The target was the replication factor C small subunit from Euryarchaeota.

Target sequence: MRKAINALQSSAAIEREIEKETIYDMAASVRPDEMRKILDSALGGSFDKARDQLSLLIEKGTFSEEIIKVIHRIIFDLDITNDKKVRLIDRLGETEFRITEGADERIQLDALLAYIALME

Starting minibinder sequence: SEEYKEEIMEIVDEMEEMPPGDAYEKALEILEKFKKLVEKMKNSGYVTPEVDEILQKIEESIEEIKTAPSTEEISEMVVDILSELIDIL

A model of the two together, with the target as the first chain:
């Protein structure tokens, strides 16, 4: 019993070090509600606000792959017409492909936000 | 108007072709396209102080790009002008 408790206490100290690494990994992720706010800004015609909000995510270390994945997840819930959803899904696929091919990630994501702002 | 939005989107399509490095030539082409669009807007009677300010920023960016700024600085110039242009629509 006592040896097991001491081992658990030592494991707790190791777990705190691992949690720091996990927090860094979690900082690379984006919540759907955070991304929703960015897309809502763009849909409202405020490209500049959406761009600034996206910059904050990128500065926190969020990867473009995660950004794209979360956008894919929330597109269907956006308050836009089905025609606009289809166009946005198609555009997002092209954005993802260009980034995979080595294009400038920031330009591609900014271009996507501009597309959303201009689709009204 | 819808016509200007479509023309801006054509320029955004050109922005997507900017290389991740050595973007000078493509960015200059994009800046010249922005300039032509804004001049067209002015000539069509879309005359506001904001349009004049955007045109001045474009002309300043064309001159500044000649000093060979970094690729990151070049990209920011292009996107800043895009942002200004979208804001006035």
């Amino acid at each position: 019993m006592r040896k097991a408790i001491n081992a658990l206490q030592s494991s707790a100290a190791i777990e705190r070090e691992i949690e720091k690494e996990t927090i860094y990994d979690m900082a690379a992720s984006v919540r759907p509600d955070e991304m929703r706010k960015i897309l809502d800004s763009a849909l409202g015609g405020s490209f500049d606000k959406a761009r600034d909000q996206l910059s904050l995510l990128i500065e926190k270390g969020t990867f473009s792959e995660e950004i794209i994945k979360v956008i894919h997840r929330i597109i269907f819930d956006l308050d836009i017409t089905n025609d606009k959803k289809v166009r946005l899904i198609d555009r997002l696929g092209e954005t993802e492909f260009r980034i995979t091919e080595g294009a400038d990630e920031r330009i591609q994501l900014d271009a996507l936000l501009a597309y959303i702002a201009l689709m009204e | 108007s819808e016509e200007y939005k479509e023309e801006i989107m054509e320029i955004v399509d050109e922005m997507e072709e900017m290389p991740p490095g050595d973007a000078y030539e493509k960015a200059l082409e994009i800046l010249e396209k922005f300039k032509k669009l804004v001049e067209k807007m002015k000539n069509s009677g879309y005359v506001t102080p904001e349009v004049d300010e955007i045109l001045q920023k474009i002309e300043e960016s064309i001159e500044e790009i000649k000093t060979a700024p970094s690729t990151e600085e070049i990209s920011e110039m292009v996107v800043d002008i895009l942002s200004e242009l979208i804001d006035i629509l």

All structures and outcomes described here were computed predictions of the binding interface, not measurements.

## Variant 1

The binder changes p.Lys5Glu, p.Val12Leu and p.Glu16Met, all in helix 1, were predicted to diminish binding relative to the starting design, the first incumbent. Leu12 extended its packing from target Ala111 to Ala114 and Tyr115. However, the charge reversal at position 5 removed a salt bridge to target Glu120, and neutral Met16 gave up those to target Arg91 and Arg98. The added packing may not have offset these losses.

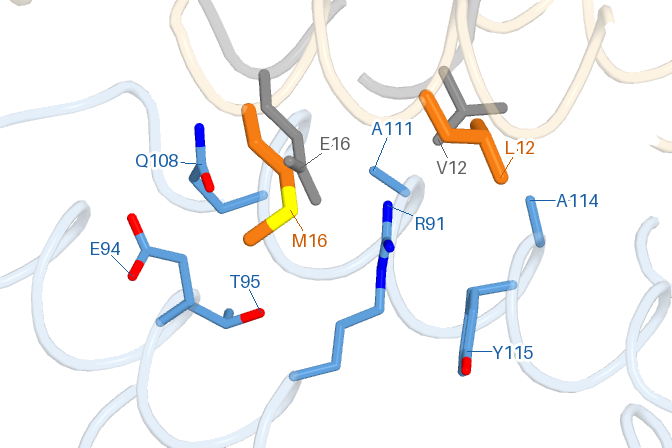
Binder changes p.Glu16Met and p.Val12Leu, with old side chains in gray, new ones in orange, and target residues including Arg91, Glu94, Ala111 and Tyr115 in blue. Each close-up shows one of several predicted models, with close polar atoms joined by dashes; some don't hold up in repeat predictions, and the text doesn't count them.

## Variant 2

With p.Lys5Glu, p.Ile8Arg and p.Ile86Val, the binder scored far below the incumbent. It could not be placed reliably on the target. All three original residues had packed against target Leu118, and Ile86, in helix 4, also met target Phe47 and Ala114. Bringing in a charged arginine while shortening Ile86 plausibly disrupted this hydrophobic cluster.

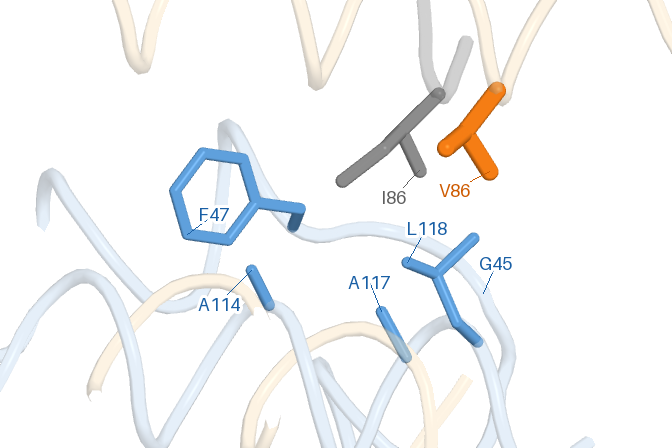
The change p.Ile86Val, overlaid on the incumbent's pose near target Phe47, Ala114 and Leu118.

## Variant 3

The helix 1 pair p.Glu2Asn and p.Glu17Tyr was predicted to be very harmful, leaving the binding mode uncertain. Binder Glu2 had sat near the like charge of target Glu120, and binder Glu17 had no stable contact, so the old contacts did not explain the result.

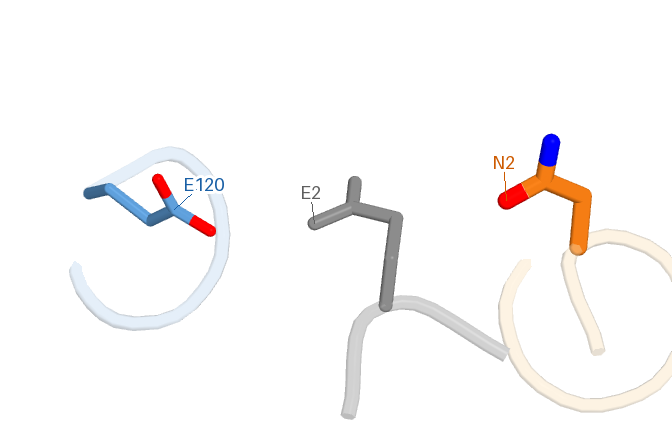
The change p.Glu2Asn, overlaid on the incumbent's pose near target Glu120.

## Variant 4

Combining p.Ile8Val and p.Glu16Asn was predicted to diminish binding sharply. No dependable complex emerged. Valine offered less surface to target Leu118, while asparagine lacked the charge that had paired binder Glu16 with target Arg91 and Arg98. Either change could have contributed.

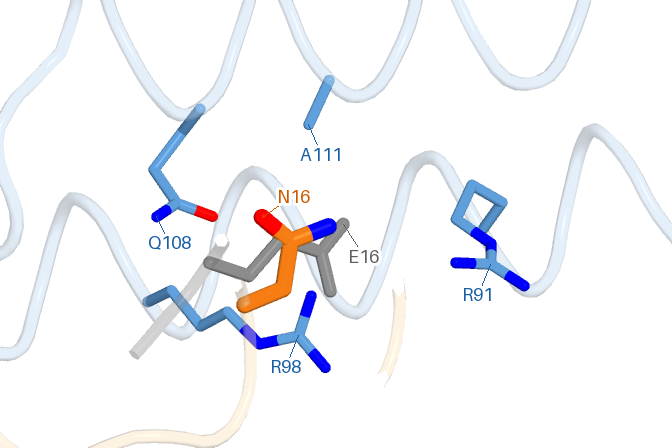
The change p.Glu16Asn beside target Arg91, Arg98, Gln108 and Ala111.

## Variant 5

A variant carrying p.Met9Tyr, p.Met15Phe and p.Ser83Val scored far below the incumbent, and its placement was unresolved. In the binder, Met9 had packed against target Tyr115 and Leu118, Met15 had grazed target Ile107, and Ser83 had hydrogen-bonded to target Asp48. Rigid rings may have fitted less readily than flexible methionines, and valine had no hydroxyl to offer the aspartate.

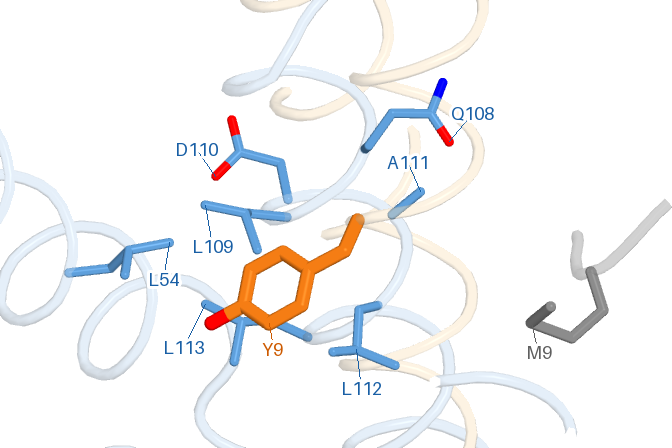
The change p.Met9Tyr, overlaid on the incumbent's pose with target Leu54 and the stretch from Gln108 to Leu113.

## Variant 6

Together, p.Glu16Asn and p.Val79Trp were predicted to be highly harmful. Trp79, in helix 4, kept the valine's contacts with target Phe47, Arg51 and Asp110 and added Ile107 and Ala111, but Asn16 merely packed against target Gln108. Binder Glu17 and Glu76 gained salt bridges, while binder Ser75 left target Ile107 and binder Asp80 left target Arg51. The bulky indole may have displaced its neighbours.

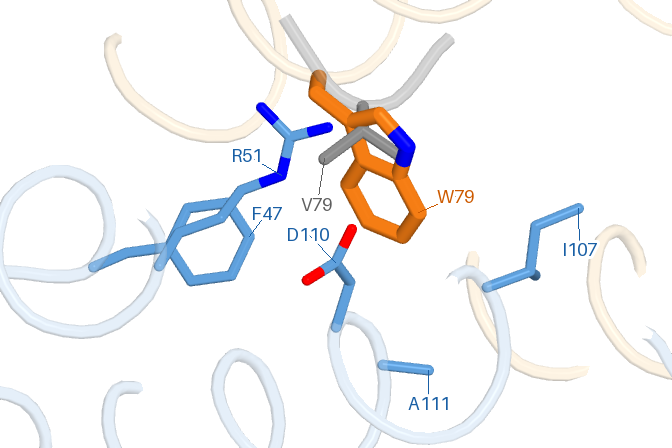
The change p.Val79Trp among target Phe47, Arg51, Ile107, Asp110 and Ala111.

## Variant 7

The changes p.Glu16Thr, p.Ser75Val and p.Leu89Val were predicted to diminish binding greatly. The modelled arrangement was unreliable. Binder Ser75, in helix 4, had rested against target Ile107, and the terminal Leu89 had only brushed target Leu118. A branched valine might have crowded the former site, but its effect could not be separated from the other changes, including the loss of charge at position 16.

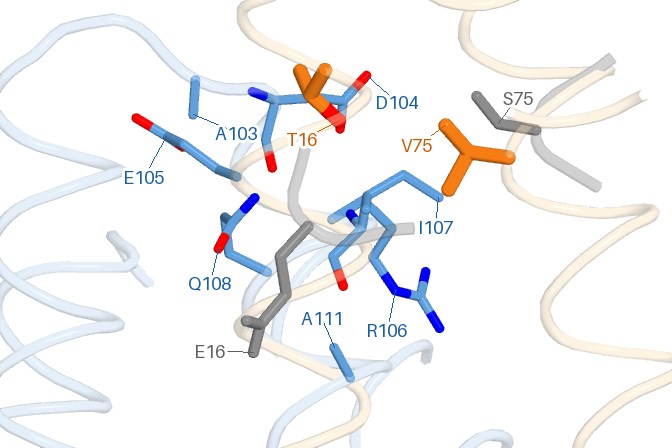
The changes p.Glu16Thr and p.Ser75Val, overlaid on the incumbent's pose near target Asp104, Ile107 and Gln108.

## Variant 8

The pair p.Lys5Arg and p.Val79Leu was predicted to boost binding, and this variant became the incumbent. Arg5 exchanged the salt bridge to target Glu120 for hydrogen bonds to the backbone of target Ala117 and Leu118. Leu79 left target Phe47 but reached Ile107, still packing against Arg51 and Asp110 and adding a backbone hydrogen bond to Arg51. Binder Glu76 also formed a salt bridge with that arginine. Leucine may have supplied useful reach without tryptophan's bulk, though neither change was tested alone.

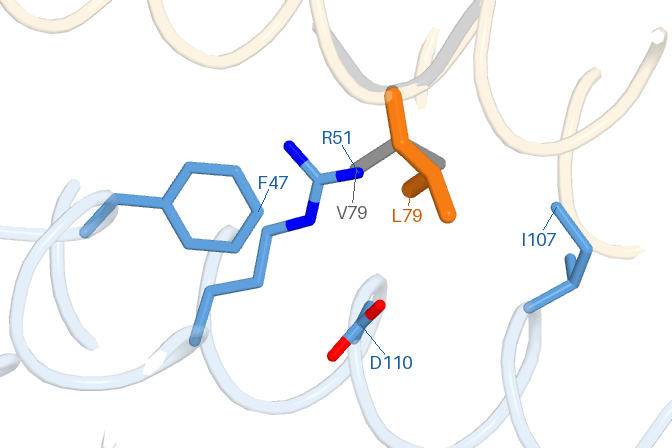
The change p.Val79Leu beside target Phe47, Arg51, Ile107 and Asp110.

## Variant 9

Introducing p.Asp13Gln and p.Leu79Met gave a design that scored below the new incumbent. Met79 kept the leucine's packing partners but lacked its backbone hydrogen bond. In helix 1, neutral Gln13 scarcely reached target Arg91, with which the aspartate had formed a salt bridge, and binder Asp87 came close to the like charge of target Asp48. Poorer charge matching was a plausible cause.

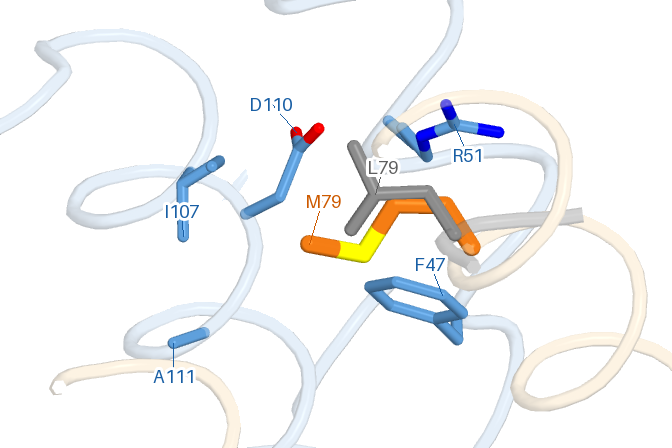
The change p.Leu79Met beside target Arg51, Ile107 and Asp110.

## Variant 10

The set p.Glu17Asp, p.Leu82Tyr and p.Ile86Thr was predicted to be severely harmful. It yielded no trustworthy docking. Binder Leu82 and Ile86 had both packed against target Phe47 from helix 4, whereas Glu17 had no regular partner. Adding hydroxyl groups and altering side-chain shapes probably suited this nonpolar patch poorly.

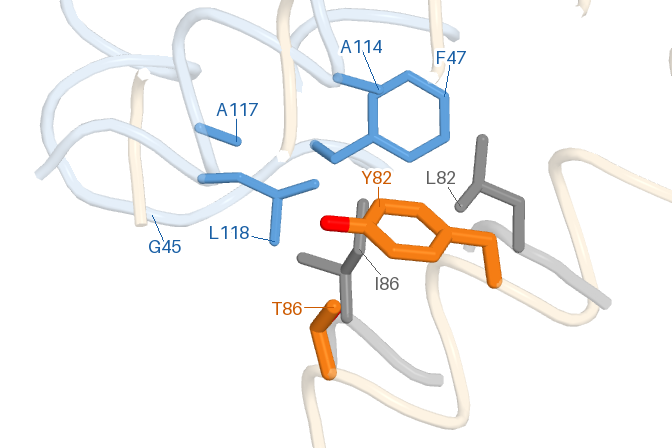
The changes p.Ile86Thr and p.Leu82Tyr, overlaid on the incumbent's pose near target Phe47, Ala114 and Leu118.

## Variant 11

With p.Glu17Gln and p.Ser83Leu, the design scored far below the incumbent and had no well-defined position on the target. Binder Ser83 had both packed against target Phe47 and hydrogen-bonded to target Asp48. As in variant 5, a larger nonpolar residue removed its hydroxyl, suggesting a need for a small polar side chain, although position 17 changed too.

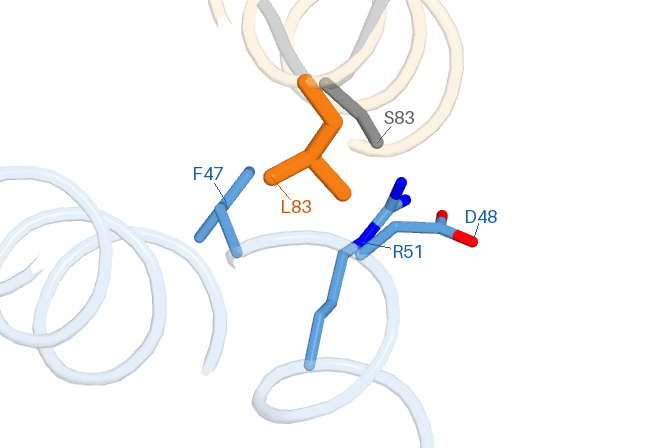
The change p.Ser83Leu, overlaid on the incumbent's pose near target Phe47, Asp48 and Arg51.

## Variant 12

The changes p.Ile8Leu, p.Thr71Asn and p.Asp80Trp were predicted to diminish binding markedly. Leu8 still packed against target Leu118, and binder Val12 and Leu82 gained contact with target Ala114. In helix 4, Asn71 lost a marginal contact with target Asp104, while Trp80 found no lasting partner in place of the salt bridge to target Arg51. That missing ion pair seemed the likeliest cause.

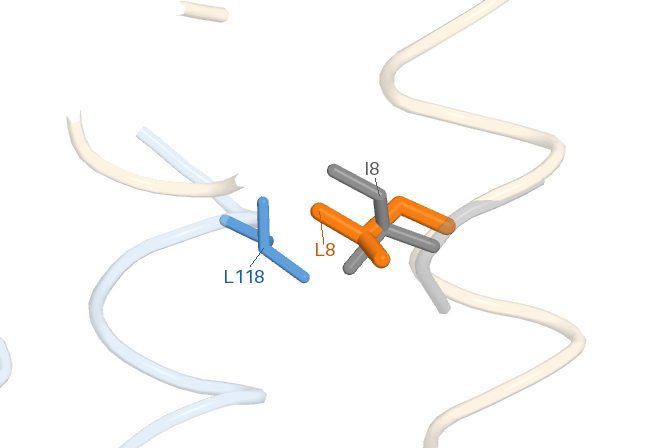
The change p.Ile8Leu beside target Leu118.

## Variant 13

Pairing p.Ile8Thr with p.Val12Pro was predicted to be strongly harmful. The geometry of the complex remained in doubt. The original binder residues had packed against target Leu118 and Ala111, respectively. Threonine made the first site more polar, and proline, which lacks a backbone amide hydrogen, may have distorted helix 1.

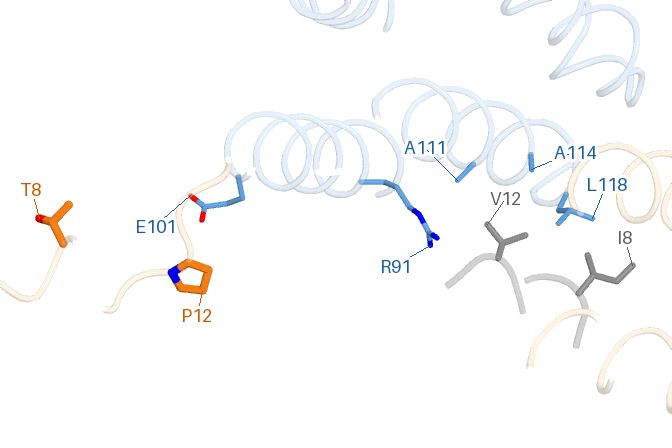
The changes p.Val12Pro and p.Ile8Thr, overlaid on the incumbent's pose near target Ala111, Ala114 and Leu118.

## Variant 14

The combination of p.Glu16Phe, p.Glu17Lys and p.Leu82Asp scored far below the incumbent. No convincing binding mode was found. Binder Glu16 had paired with target Arg91 and packed against Arg98, so a bulky ring with a positive neighbour may have been unwelcome there. Asp82 also put a charge where leucine had covered target Phe47.

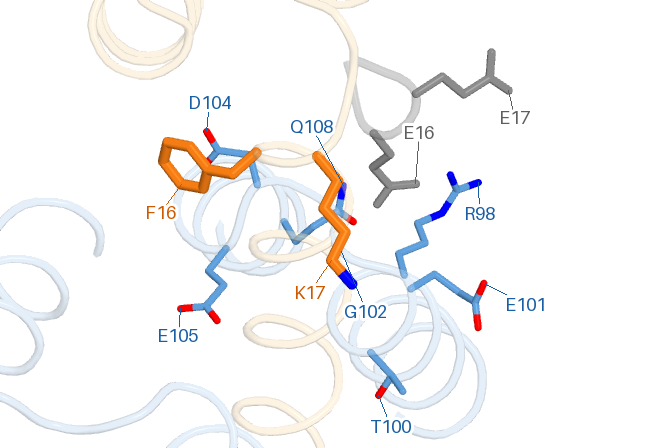
The changes p.Glu16Phe and p.Glu17Lys, overlaid on the incumbent's pose near target Arg98, Glu101 and Gln108.

## Variant 15

Taken together, p.Ile8Val, p.Glu16Lys and p.Asp80Leu were predicted to diminish binding substantially, and the binder's placement was again uncertain. Lys16 could have repelled target Arg91 and Arg98, Leu80 could not form the salt bridge to target Arg51, and Val8 trimmed the side chain facing target Leu118.

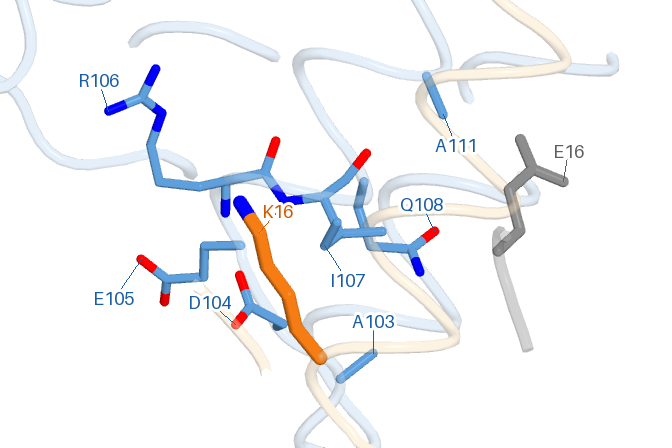
The change p.Glu16Lys, overlaid on the incumbent's pose near target Asp104, Ile107 and Gln108.

## Variant 16

The changes p.Arg5Lys, p.Glu16Thr and p.Ala23Met were predicted to be helpful, and this variant replaced the incumbent. The restored Lys5 only skimmed target Leu118 and Glu120. Thr16 lost the salt bridge to target Arg91 but packed against Arg98 and made backbone hydrogen bonds to Arg98 and Gln108. Met23, in helix 2, reached target Asp104 where alanine had made no sustained contact, and binder Met15 settled against target Ile107.

This added packing may have compensated for the lost interactions. Since p.Glu16Thr had also appeared in variant 7, its value probably depended on the accompanying changes.

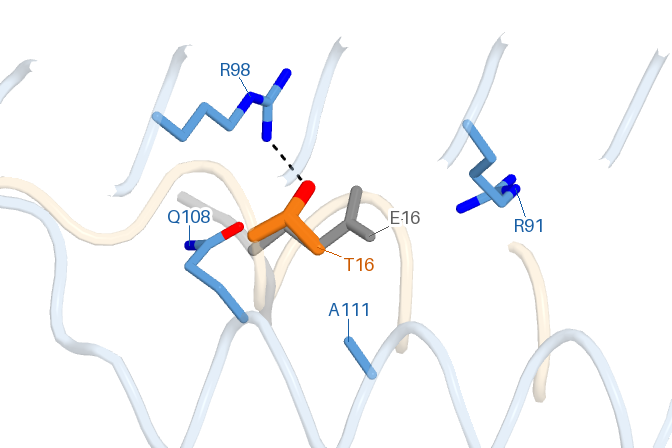
The change p.Glu16Thr beside target Arg91, Arg98, Gln108 and Ala111.

## The resulting design and the target's preferences

Variant 16 was the best design overall. It carried p.Glu16Thr, p.Ala23Met and p.Val79Leu, scored far above the starting binder and had a confidently predicted interface.

Final sequence: SEEYKEEIMEIVDEMTEMPPGDMYEKALEILEKFKKLVEKMKNSGYVTPEVDEILQKIEESIEEIKTAPSTEEISEMVLDILSELIDIL

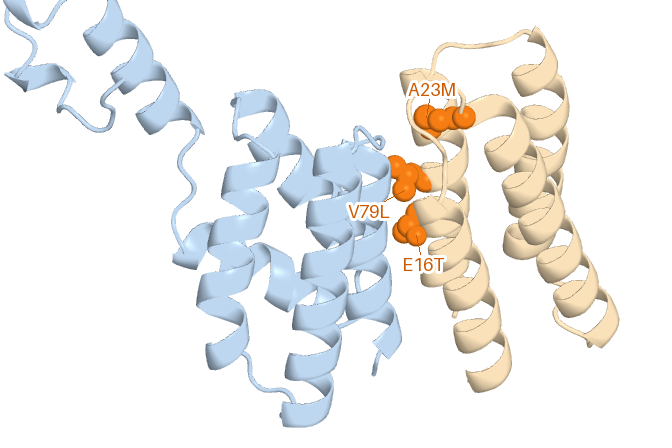
The whole final complex, with the target in pale blue, the binder in pale orange and side chains differing from the start as orange spheres.

The predictions favored a hydrophobic binder face, with Ile8, Met9, Val12, Leu82 and Ile86 covering target Phe47, Ala111, Ala114, Tyr115 and Leu118. They also favored coverage of target Ile107 by binder Met15, Met18, Ser75 and a medium-sized aliphatic residue, leucine, at position 79, with the long, flexible Met23 reaching target Asp104.

Among the polar contacts, they favored acids at binder positions 13 and 80, facing target Arg91 and Arg51, and a small hydrogen-bonding residue at position 83, facing target Asp48. Neither position 5 nor position 16 needed a salt bridge, and threonine served at the latter in the right setting.

Changes to avoid, by these predictions, included charged or polar groups in the hydrophobic face, proline within helix 1, bulky aromatics at positions 9, 79, 80 or 82, and positive charge at position 16. Because every variant combined changes, these preferences remained inferences about individual residues.